# Shaping a nanobody around a methionine loop of restriction endonuclease subunit S

A methionine, carried on a loop between an isoleucine and a lysine, is the most distinctive residue of this site on bacterial restriction endonuclease subunit S. Its flexible, nonpolar side chain meets both the framework and the complementarity-determining regions (CDRs) of a designed nanobody. All structures and binding outcomes described here come from computation rather than measurement.

Target sequence: MKYRLGDICTITKGETGIMKAIPGAYTMVALGEADKTHNEFQFDTKAVIIPLVSSTGHGHASMKRVKYQEGKFALGSILCAVIPKDENIVLAKYLHIYLHWNREELLVSQMKGMANVSLPMNKIADVLVTVPGVEKQQEIIDLEVQLVEKELAVEKLYPTN

Starting nanobody: QVQLVESGGGLVQAGGSLRLSCAASGSISSIIELGWYRQAPGKERELVAAIDNDTGSPYYADSVKGRFTISRDNAKNTVYLQMNSLKPEDTAVYYCAASNELKDKIYWGQGTQVTVSS

Predicted starting complex, target first:
């Protein structure tokens, strides 16, 4: 069944810019691959994290990753948290897999601007997502875990350098 | 490059007011937040107030809430810090700052001295 993302999730912008970050006990999710820390948290939940801005390297927008975060965390001000309203409808981990693997079609395609491009939050809310029953969602989550474990095992047997 | 120029510092009696101004120039389209830090002698630089360049949403440190107001004139690319009910512990060099979150970088002004006498 297809849902509009804004109908089944809340979408909230991060409040912690790099000026406000004070190293501390909580993860602060940031744009780069490595997270930072902060002394306060904005969320205590399970969320998919989507960048709201990108540079236009080589003449077009890109998005390297859609992150998953759970627990108590702060969030950078150029990111948003997509949080399921009801886990009987959609699981955050399923939604992460779906949005990450389809990010070019669903998210990058909606970016606007010239020198720096932005992804309007209302465009994120309008994204249509395919949401099977929760049991099927869990099967997909379990398969993703198994694929990652298999890839790591192969890399240990056949190192690339 | 972003250049930041502060003005409005000085000497004031406790309970008094000052308004700081900061003019931004250069590659200003990349700025995500504008704000004010301060550094007292022997202490680390601390954030005082910041304003989101897109939403205009302000942030204040607990020590200045209710006394300081940050504001911005988008047409002039200028940020202001209205400082009311000043206390001797507000004595510091005040720095204008601008963030580029994409580059994980903060640009700094040269600073302006604020001295609050008891």
């Amino acid at each position: 069944m297809k849902y509009r993302l804004g109908d089944i999730c809340t979408i909230t912008k991060g409040e912690t810019g790099i000026m406000k970050a004070i190293p501390g006990a909580y993860t602060m999710v940031a744009l780069g691959e490595a997270d930072k820390t902060h002394n306060e948290f904005q969320f205590d939940t399970k969320a998919v994290i989507i960048p709201l801005v990108s540079s236009t390297g080589h003449g077009h927008a890109s998005m390297k990753r859609v992150k998953y975060q759970e627990g108590k965390f702060a969030l950078g001000s150029i990111l948003c948290a997509v949080i399921p309203k009801d886990e009987n409808i959609v699981l955050a981990k399923y939604l992460h897999i779906y949005l990450h693997w389809n990010r070019e079609e669903l998210l990058v395609s909606q970016m606007k601007g010239m020198a720096n491009v932005s992804l309007p939050m209302n465009k994120i809310a309008d994204v249509l997502v395919t949401v099977p029953g929760v049991e099927k969602q869990q099967e997909i989550i379990d398969l993703e875990v198994q694929l990652v474990e298999k890839e790591l095992a192969v890399e240990k047997l056949y190192p690339t350098n | 490059q972003v250049q930041l120029v502060e003005s409005g510092g000085g000497l004031v009696q406790a309970g008094g007011s000052l308004r700081l101004s900061c003019a931004a120039s250069g590659s200003i389209s990349s700025i995500i937040e504008l704000g004010w830090y301060r550094q007292a002698p022997g202490k680390e630089r601390e954030l005082v107030a910041a304003i989101d360049n897109d939403t205009g949403s302000p942030y204040y440190a607990d020590s200045v809430k209710g006394r300081f107001t940050i504001s911005r004139d988008n047409a002039k690319n200028t940020v202001y810090l209205q400082m009311n009910s000043l206390k001797p512990e507000d004595t510091a060099v005040y720095y204008c700052a601008a963030s580029n979150e994409l580059k994980d970088k903060i640009y700094w002004g040269q600073g302006t001295q604020v001295t609050v006498s008891s």

Residues are numbered sequentially along each chain, not by an antibody scheme. In the starting model, target Met19 is surrounded by binder Glu33, Tyr37, Leu47, Ser99 and Ile106. Binder Glu33, Asp52 and Asp104 form salt bridges with target Lys20, Lys13 and Lys36, respectively. Each variant is compared with its parent sequence, the best design up to that point.

## L102P and D104S

The pair considered here is L102P with D104S: predicted binding worsens sharply. In the parent's CDR3, Leu102 rests on target Val53, Ser54 and Asn116, while Asp104 pairs with target Lys36. The variant cannot be placed reliably. Proline's backbone constraint, the missing charge, or both may be responsible, and neither mutation is kept.

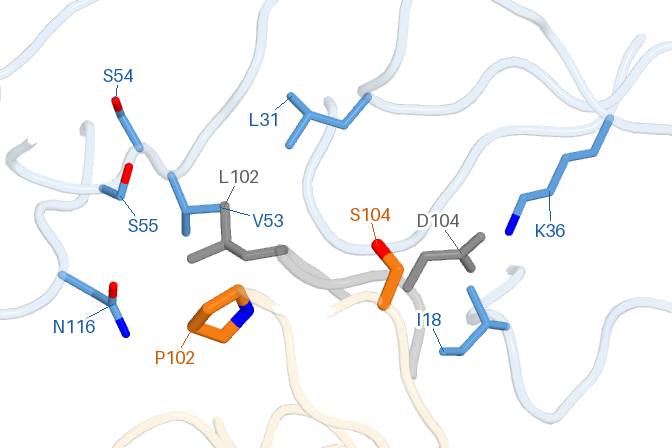
L102P and D104S overlaid on the parent's pose, with old side chains gray, new ones orange, and target residues, including Lys36 and Val53, blue. In every panel, a dashed line is a polar contact in that particular model; the description keeps to bonds found in a majority of the models.

## S30R and L34S

With S30R and L34S applied in CDR1, binding is expected to be reduced, so the parent stands. Binder Arg30 packs against target Asn116, which serine only grazes, and both it and binder Ser29 gain hydrogen bonds there. Position 34 stays marginal to target Met19. These contacts do not explain the loss; removing leucine may disturb the nanobody's own packing.

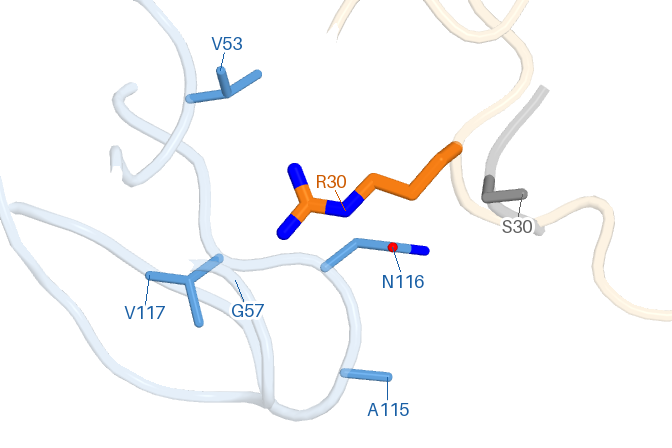
S30R beside target Ala115, Asn116 and Val117.

## E101T and K105R

Once E101T and K105R enter CDR3, the nanobody is predicted to bind far more loosely, and both are discarded. Binder Glu101 lies against target Gly17, Ile18 and Ile78, hydrogen-bonding to Ser77 and the Ile18 backbone, whereas binder Lys105 only brushes Ile18. No dependable pose emerges. Threonine's shorter reach is the likelier cause, although the mutations are not separated.

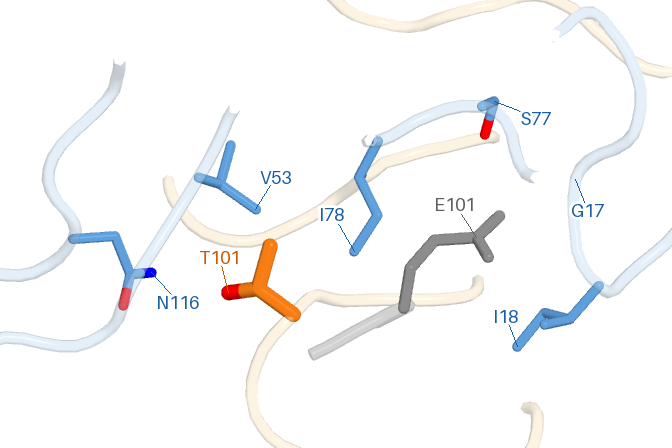
E101T overlaid on the parent's pose, near target Ile18, Ser77 and Ile78.

## S29Y and L102A

S29Y and L102A make predicted binding stronger, and this variant becomes the parent sequence. In CDR1, where Ser29 has no stable partner, Tyr29 packs against target Ala115 and hydrogen-bonds through its backbone to Asn116. In CDR3, Ala102 gives up most of leucine's packing. Binder Glu33 trades its Lys20 salt bridge for contacts along target Gly17 to Met19, some of which binder Glu101 loses. The gain may reflect the new CDR1 contact, relief of crowding at 102, or both.

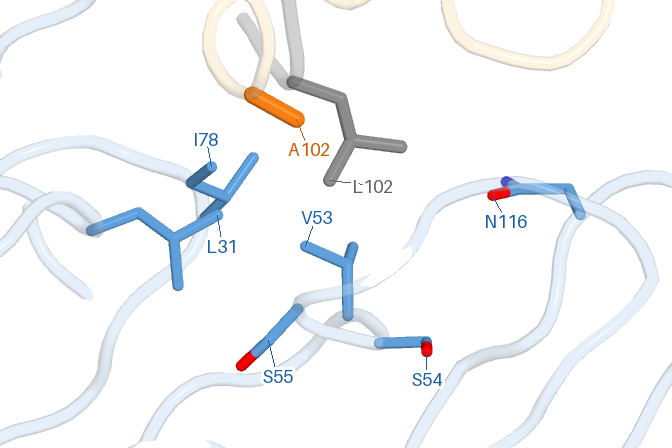
L102A facing target Leu31, Val53 and Ile78.

## I32N and L34M

For I32N and L34M, both in CDR1, the computed consequence is improved binding, and both pass into the parent sequence. Binder Asn32 preserves isoleucine's contact with target Ile78 and adds a hydrogen bond to Ser77, while Met34, like leucine, hardly reaches target Met19. Binder Glu33 regains its salt bridge but loses its bond to the target Ile18 backbone, and binder Asp54 now meets target Lys13. An amide plausibly suits this partly polar patch, though Met34 may also contribute.

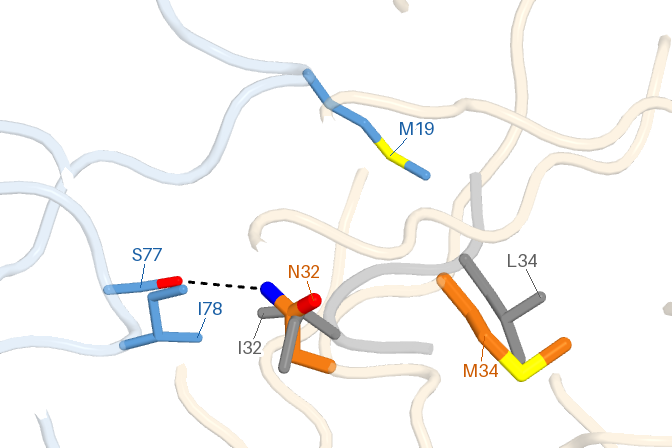
I32N and L34M with target Met19, Ser77 and Ile78.

## E33R and M34F

With E33R and M34F applied in CDR1, modelled binding is roughly maintained, and the parent is retained. Binder Arg33 still packs against target Met19 but puts a positive charge near Lys20, where glutamate forms a salt bridge. A new hydrogen bond to the target Thr16 backbone may compensate, as may one from binder Tyr37 to the Met19 backbone. Phe34 stays at the interface's edge.

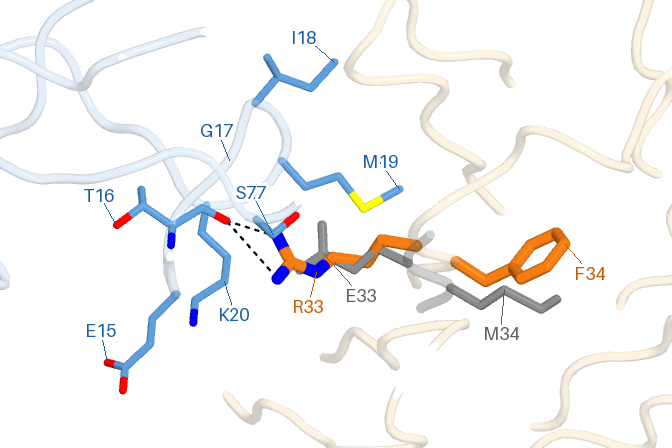
E33R and M34F near target Thr16, Met19 and Lys20.

## Y29A and S99G

Once Y29A and S99G are introduced, the nanobody is predicted to bind much as before; neither is carried forward. Binder Ala29 still touches target Ala115 but loses the backbone bond to Asn116. In CDR3, Gly99 surrenders most of serine's packing against target Ile18 and Met19, and the binder's Glu33 salt bridge also disappears. Neither the aromatic ring nor the serine hydroxyl appears essential in this combination.

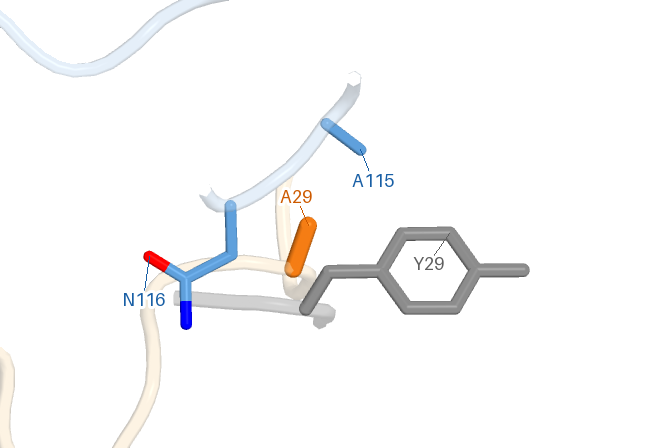
Y29A beside target Ala115 and Asn116.

## A97G and S99P

A97G and S99P make predicted binding much weaker and are rejected. Binder Ala97 only skims target Met19, while Ser99 sits against both Ile18 and Met19. With no credible pose, the cause is uncertain: glycine loosens a backbone and proline restricts it, so either could misdirect the beginning of CDR3.

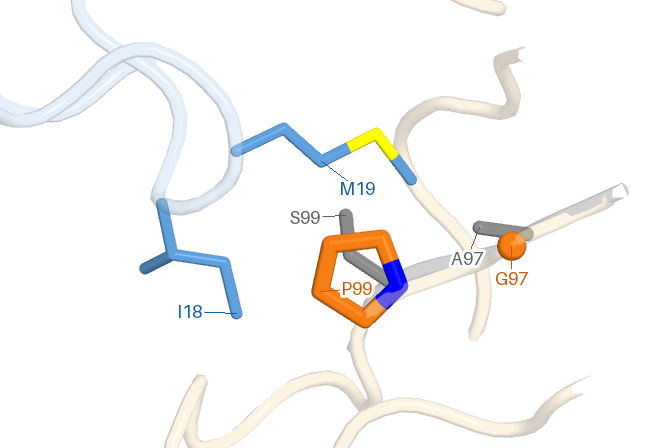
A97G and S99P overlaid on the parent's pose, near target Ile18 and Met19.

## Y29F and Y59R

In the case of Y29F with Y59R, computed binding worsens, leaving the parent unchanged. Binder Phe29 reproduces tyrosine's contacts with target Ala115 and Asn116. In CDR2, Arg59 still lies against target Lys20, but replaces an aromatic ring with a positive group, plausibly a poorer neighbour for lysine. Binder Leu47 also loses contact with Lys20, and Asn32 loses its bond to target Ser77.

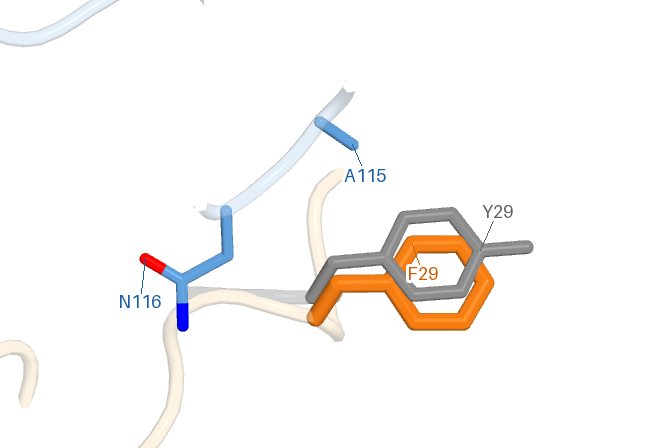
Y29F next to target Ala115 and Asn116.

## Y29N and S99Y

With Y29N and S99Y applied, binding is expected to be greatly reduced, and the variant is dropped. The parent's contacts, from Tyr29 to target Ala115 and Asn116 and from Ser99 to target Ile18 and Met19, cannot be followed because the pose is unresolved. Since position 29 can tolerate losing its ring, crowding by Tyr99 is the more plausible explanation.

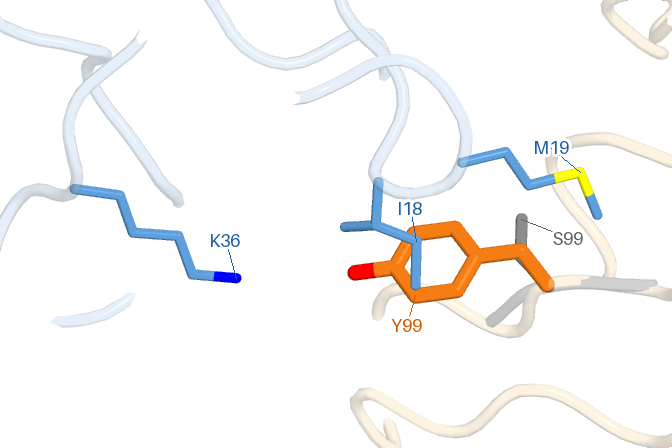
S99Y overlaid on the parent's pose, near target Ile18, Met19 and Lys36.

## T55E and A102M

Once it carries T55E and A102M, the nanobody is predicted to bind more loosely, so neither is kept. In CDR2, Glu55 loses threonine's contact with target Lys13 despite its complementary charge. Binder Met102 reaches target Leu31 and Gly57, making more contact than alanine, but binder Asn32 disengages from target Ser77 and Ile78. Bulk at 102 may cost neighbouring contacts, although T55E could equally account for the decline.

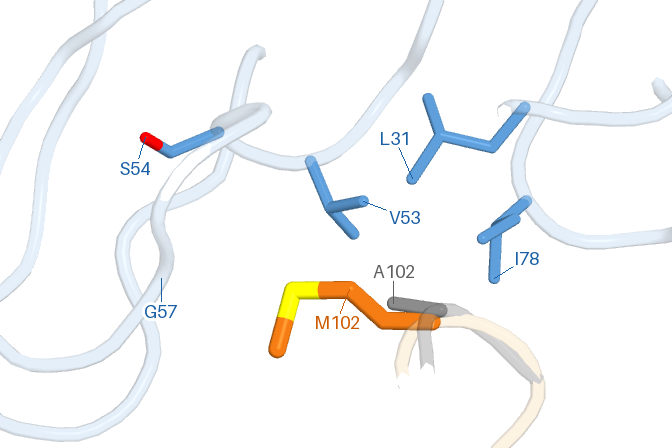
A102M among target Leu31, Val53, Gly57 and Ile78.

## G35N and D104I

G35N and D104I make modelled binding far weaker, and the parent remains. Binder Gly35, in CDR1, lies at the fringe of target Met19, and Asp104 pairs with target Lys36. The variant has no reliable placement. Asparagine may crowd the methionine, while isoleucine cannot supply the salt bridge.

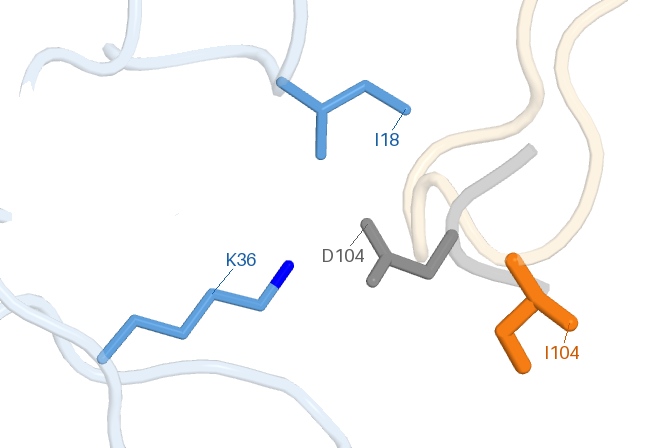
D104I overlaid on the parent's pose, near target Ile18 and Lys36.

## A98V and I106K

For the CDR3 pair A98V and I106K, predicted binding holds, without displacing the parent. Binder Val98, like alanine, scarcely meets target Met19. Lys106 preserves isoleucine's packing against target Ile18, presumably through the hydrocarbon part of its side chain. Binder Asn32 loses its bond to target Ser77, which suggests that this bond alone does not decide the outcome.

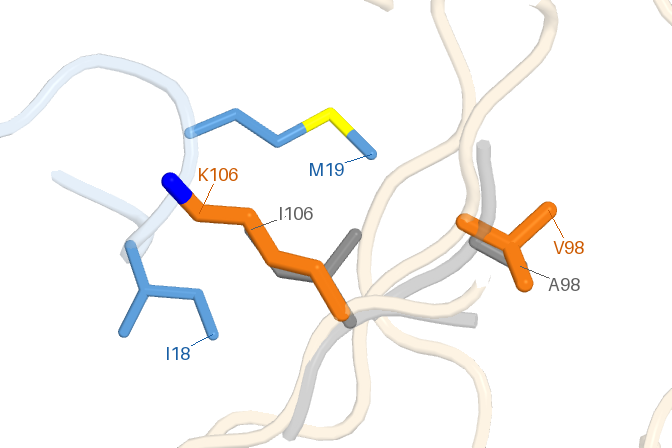
A98V and I106K with target Ile18 and Met19.

## G35A and D54V

With G35A and D54V applied, computed binding is reduced, and both are set aside. Binder Ala35 packs against target Met19, which glycine only approaches. Binder Tyr37 and Ile106 gain contacts with that methionine as Leu47 loses its own. In CDR2, Val54 loses aspartate's contact with target Lys13. The cost may lie in rearranged packing or in removing an acid beside a lysine.

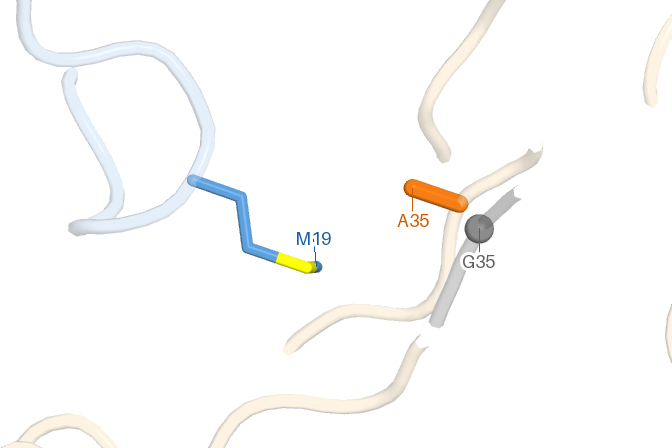
G35A beside target Met19.

## Y29L and A97L

Once Y29L and A97L are introduced, the nanobody is expected to bind more loosely, and the parent is kept. Binder Leu29 retains the backbone bond to target Asn116 but not the packing against Ala115. Leu97 presses on target Met19, which alanine hardly reaches, while binder Tyr37 exchanges its packing there for a hydrogen bond to the methionine's backbone. Leucine may simply displace a better contact.

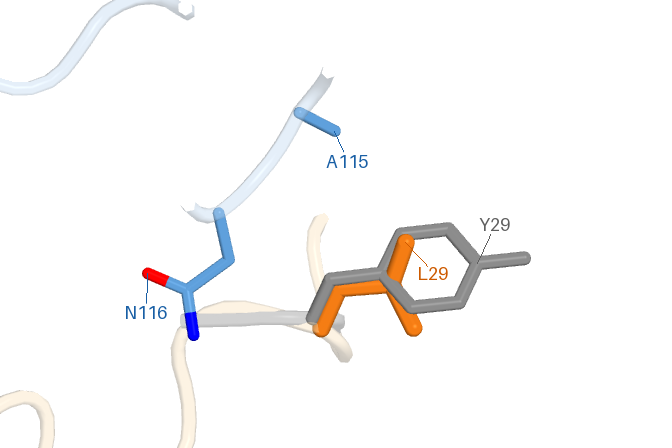
Y29L near target Ala115 and Asn116.

## S99Y and E101L

S99Y and E101L make predicted binding much weaker and are not retained. In the parent, Ser99 adjoins target Ile18 and Met19, and Glu101 fits against target Ile18, Gly76, Ser77 and Ile78, hydrogen-bonding to both the side chain and backbone of Ser77. No trustworthy pose results. Leucine's side chain cannot form such bonds, and tyrosine may again be too large.

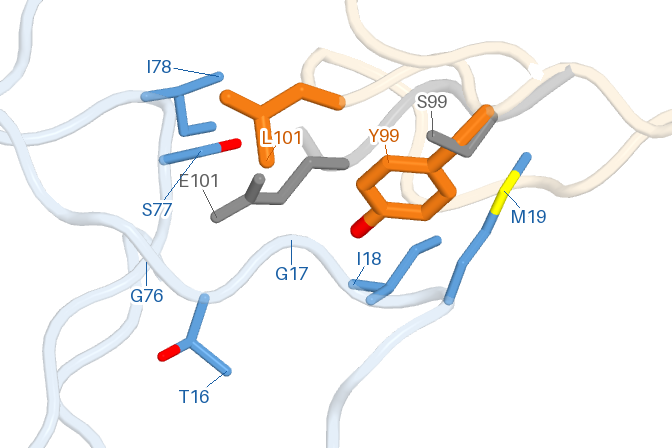
S99Y and E101L overlaid on the parent's pose, near target Ile18, Met19 and Ser77.

## Y59F and K105R

In the case of Y59F with K105R, modelled binding holds, and the parent stays in place. Binder Phe59 lies against target Lys20 as tyrosine does, suggesting that the hydroxyl is dispensable. Arg105 conserves both lysine's charge and its glancing contact with target Ile18.

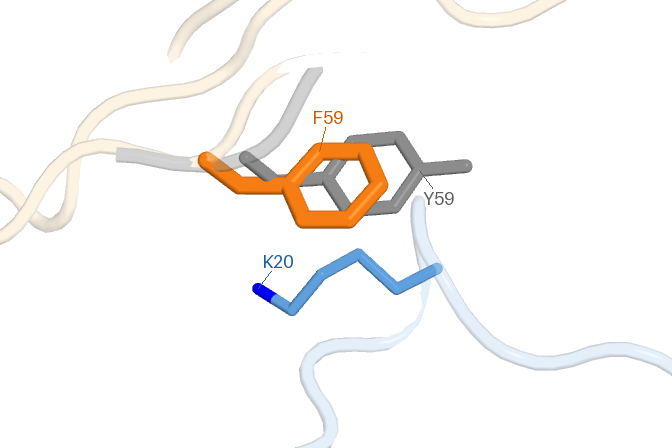
Y59F beside target Lys20.

## D54F and A98R

With D54F and A98R applied, predicted binding is reduced, and neither is carried forward. Binder Phe54 keeps contact with target Lys13 but lacks aspartate's complementary charge, and Arg98 remains peripheral to target Met19. Binder Asn32 and Glu33 lose their polar links to target Ser77 and Lys20. Each of those losses is tolerated elsewhere, so the missing acid or the bulky arginine may matter more.

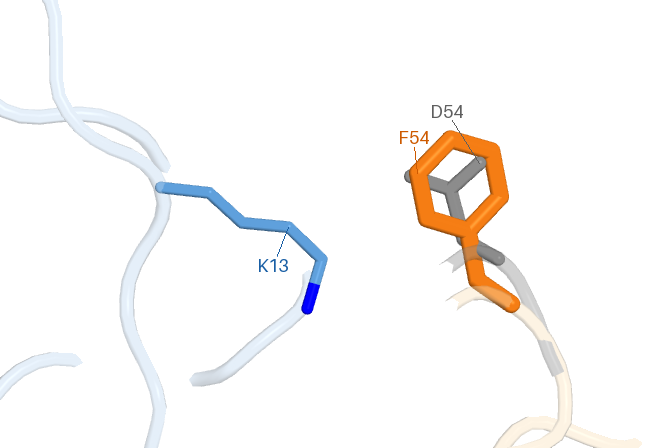
D54F beside target Lys13.

## What the target asks of a binder

The best design overall carries S29Y, I32N, L34M and L102A. It has a confidently modelled interface and is predicted to bind far better than the starting nanobody.

Final sequence: QVQLVESGGGLVQAGGSLRLSCAASGSIYSINEMGWYRQAPGKERELVAAIDNDTGSPYYADSVKGRFTISRDNAKNTVYLQMNSLKPEDTAVYYCAASNEAKDKIYWGQGTQVTVSS

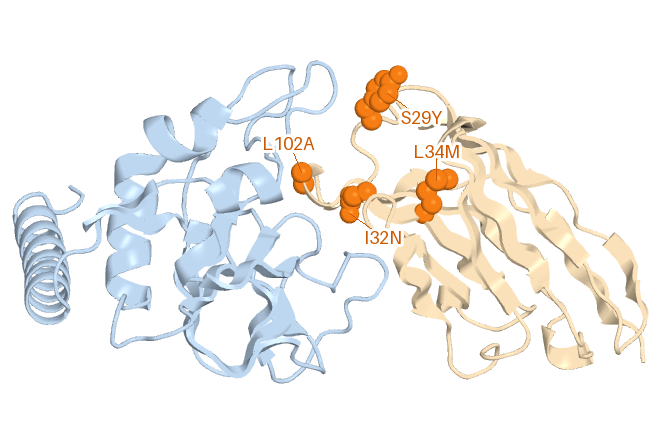
The final complex, with the target pale blue, the binder pale orange, and side chains that differ from the start as orange spheres.

Because every variant pairs two mutations, preferences at single positions remain inferences. The predictions favor enclosing target Ile18 and Met19 with binder Glu33, Tyr37, Leu47, Ser99 and Ile106, while keeping positions 35, 97 and 99 small. At 33 and 106, a side chain able to pack seems to matter more than its charge.

Around this centre, they favor polar side chains, binder Glu101 and Asn32, against target Ser77 and Ile78. The target's lysines are met by acids, binder Asp52 and Asp54 at Lys13 and Asp104 at Lys36, and by an aromatic ring at 59 against Lys20. Binder Tyr29, beside target Ala115 and Asn116, is favored together with a small residue at 102, although its ring appears replaceable.

The predictions disfavor variants that put proline at 99 or 102, add bulk at 35, 97 or 99, place arginine at 59, or remove the acids at 54, 101 or 104. Added contact alone is a poor guide, since several variants gain packing and are still predicted to bind worse.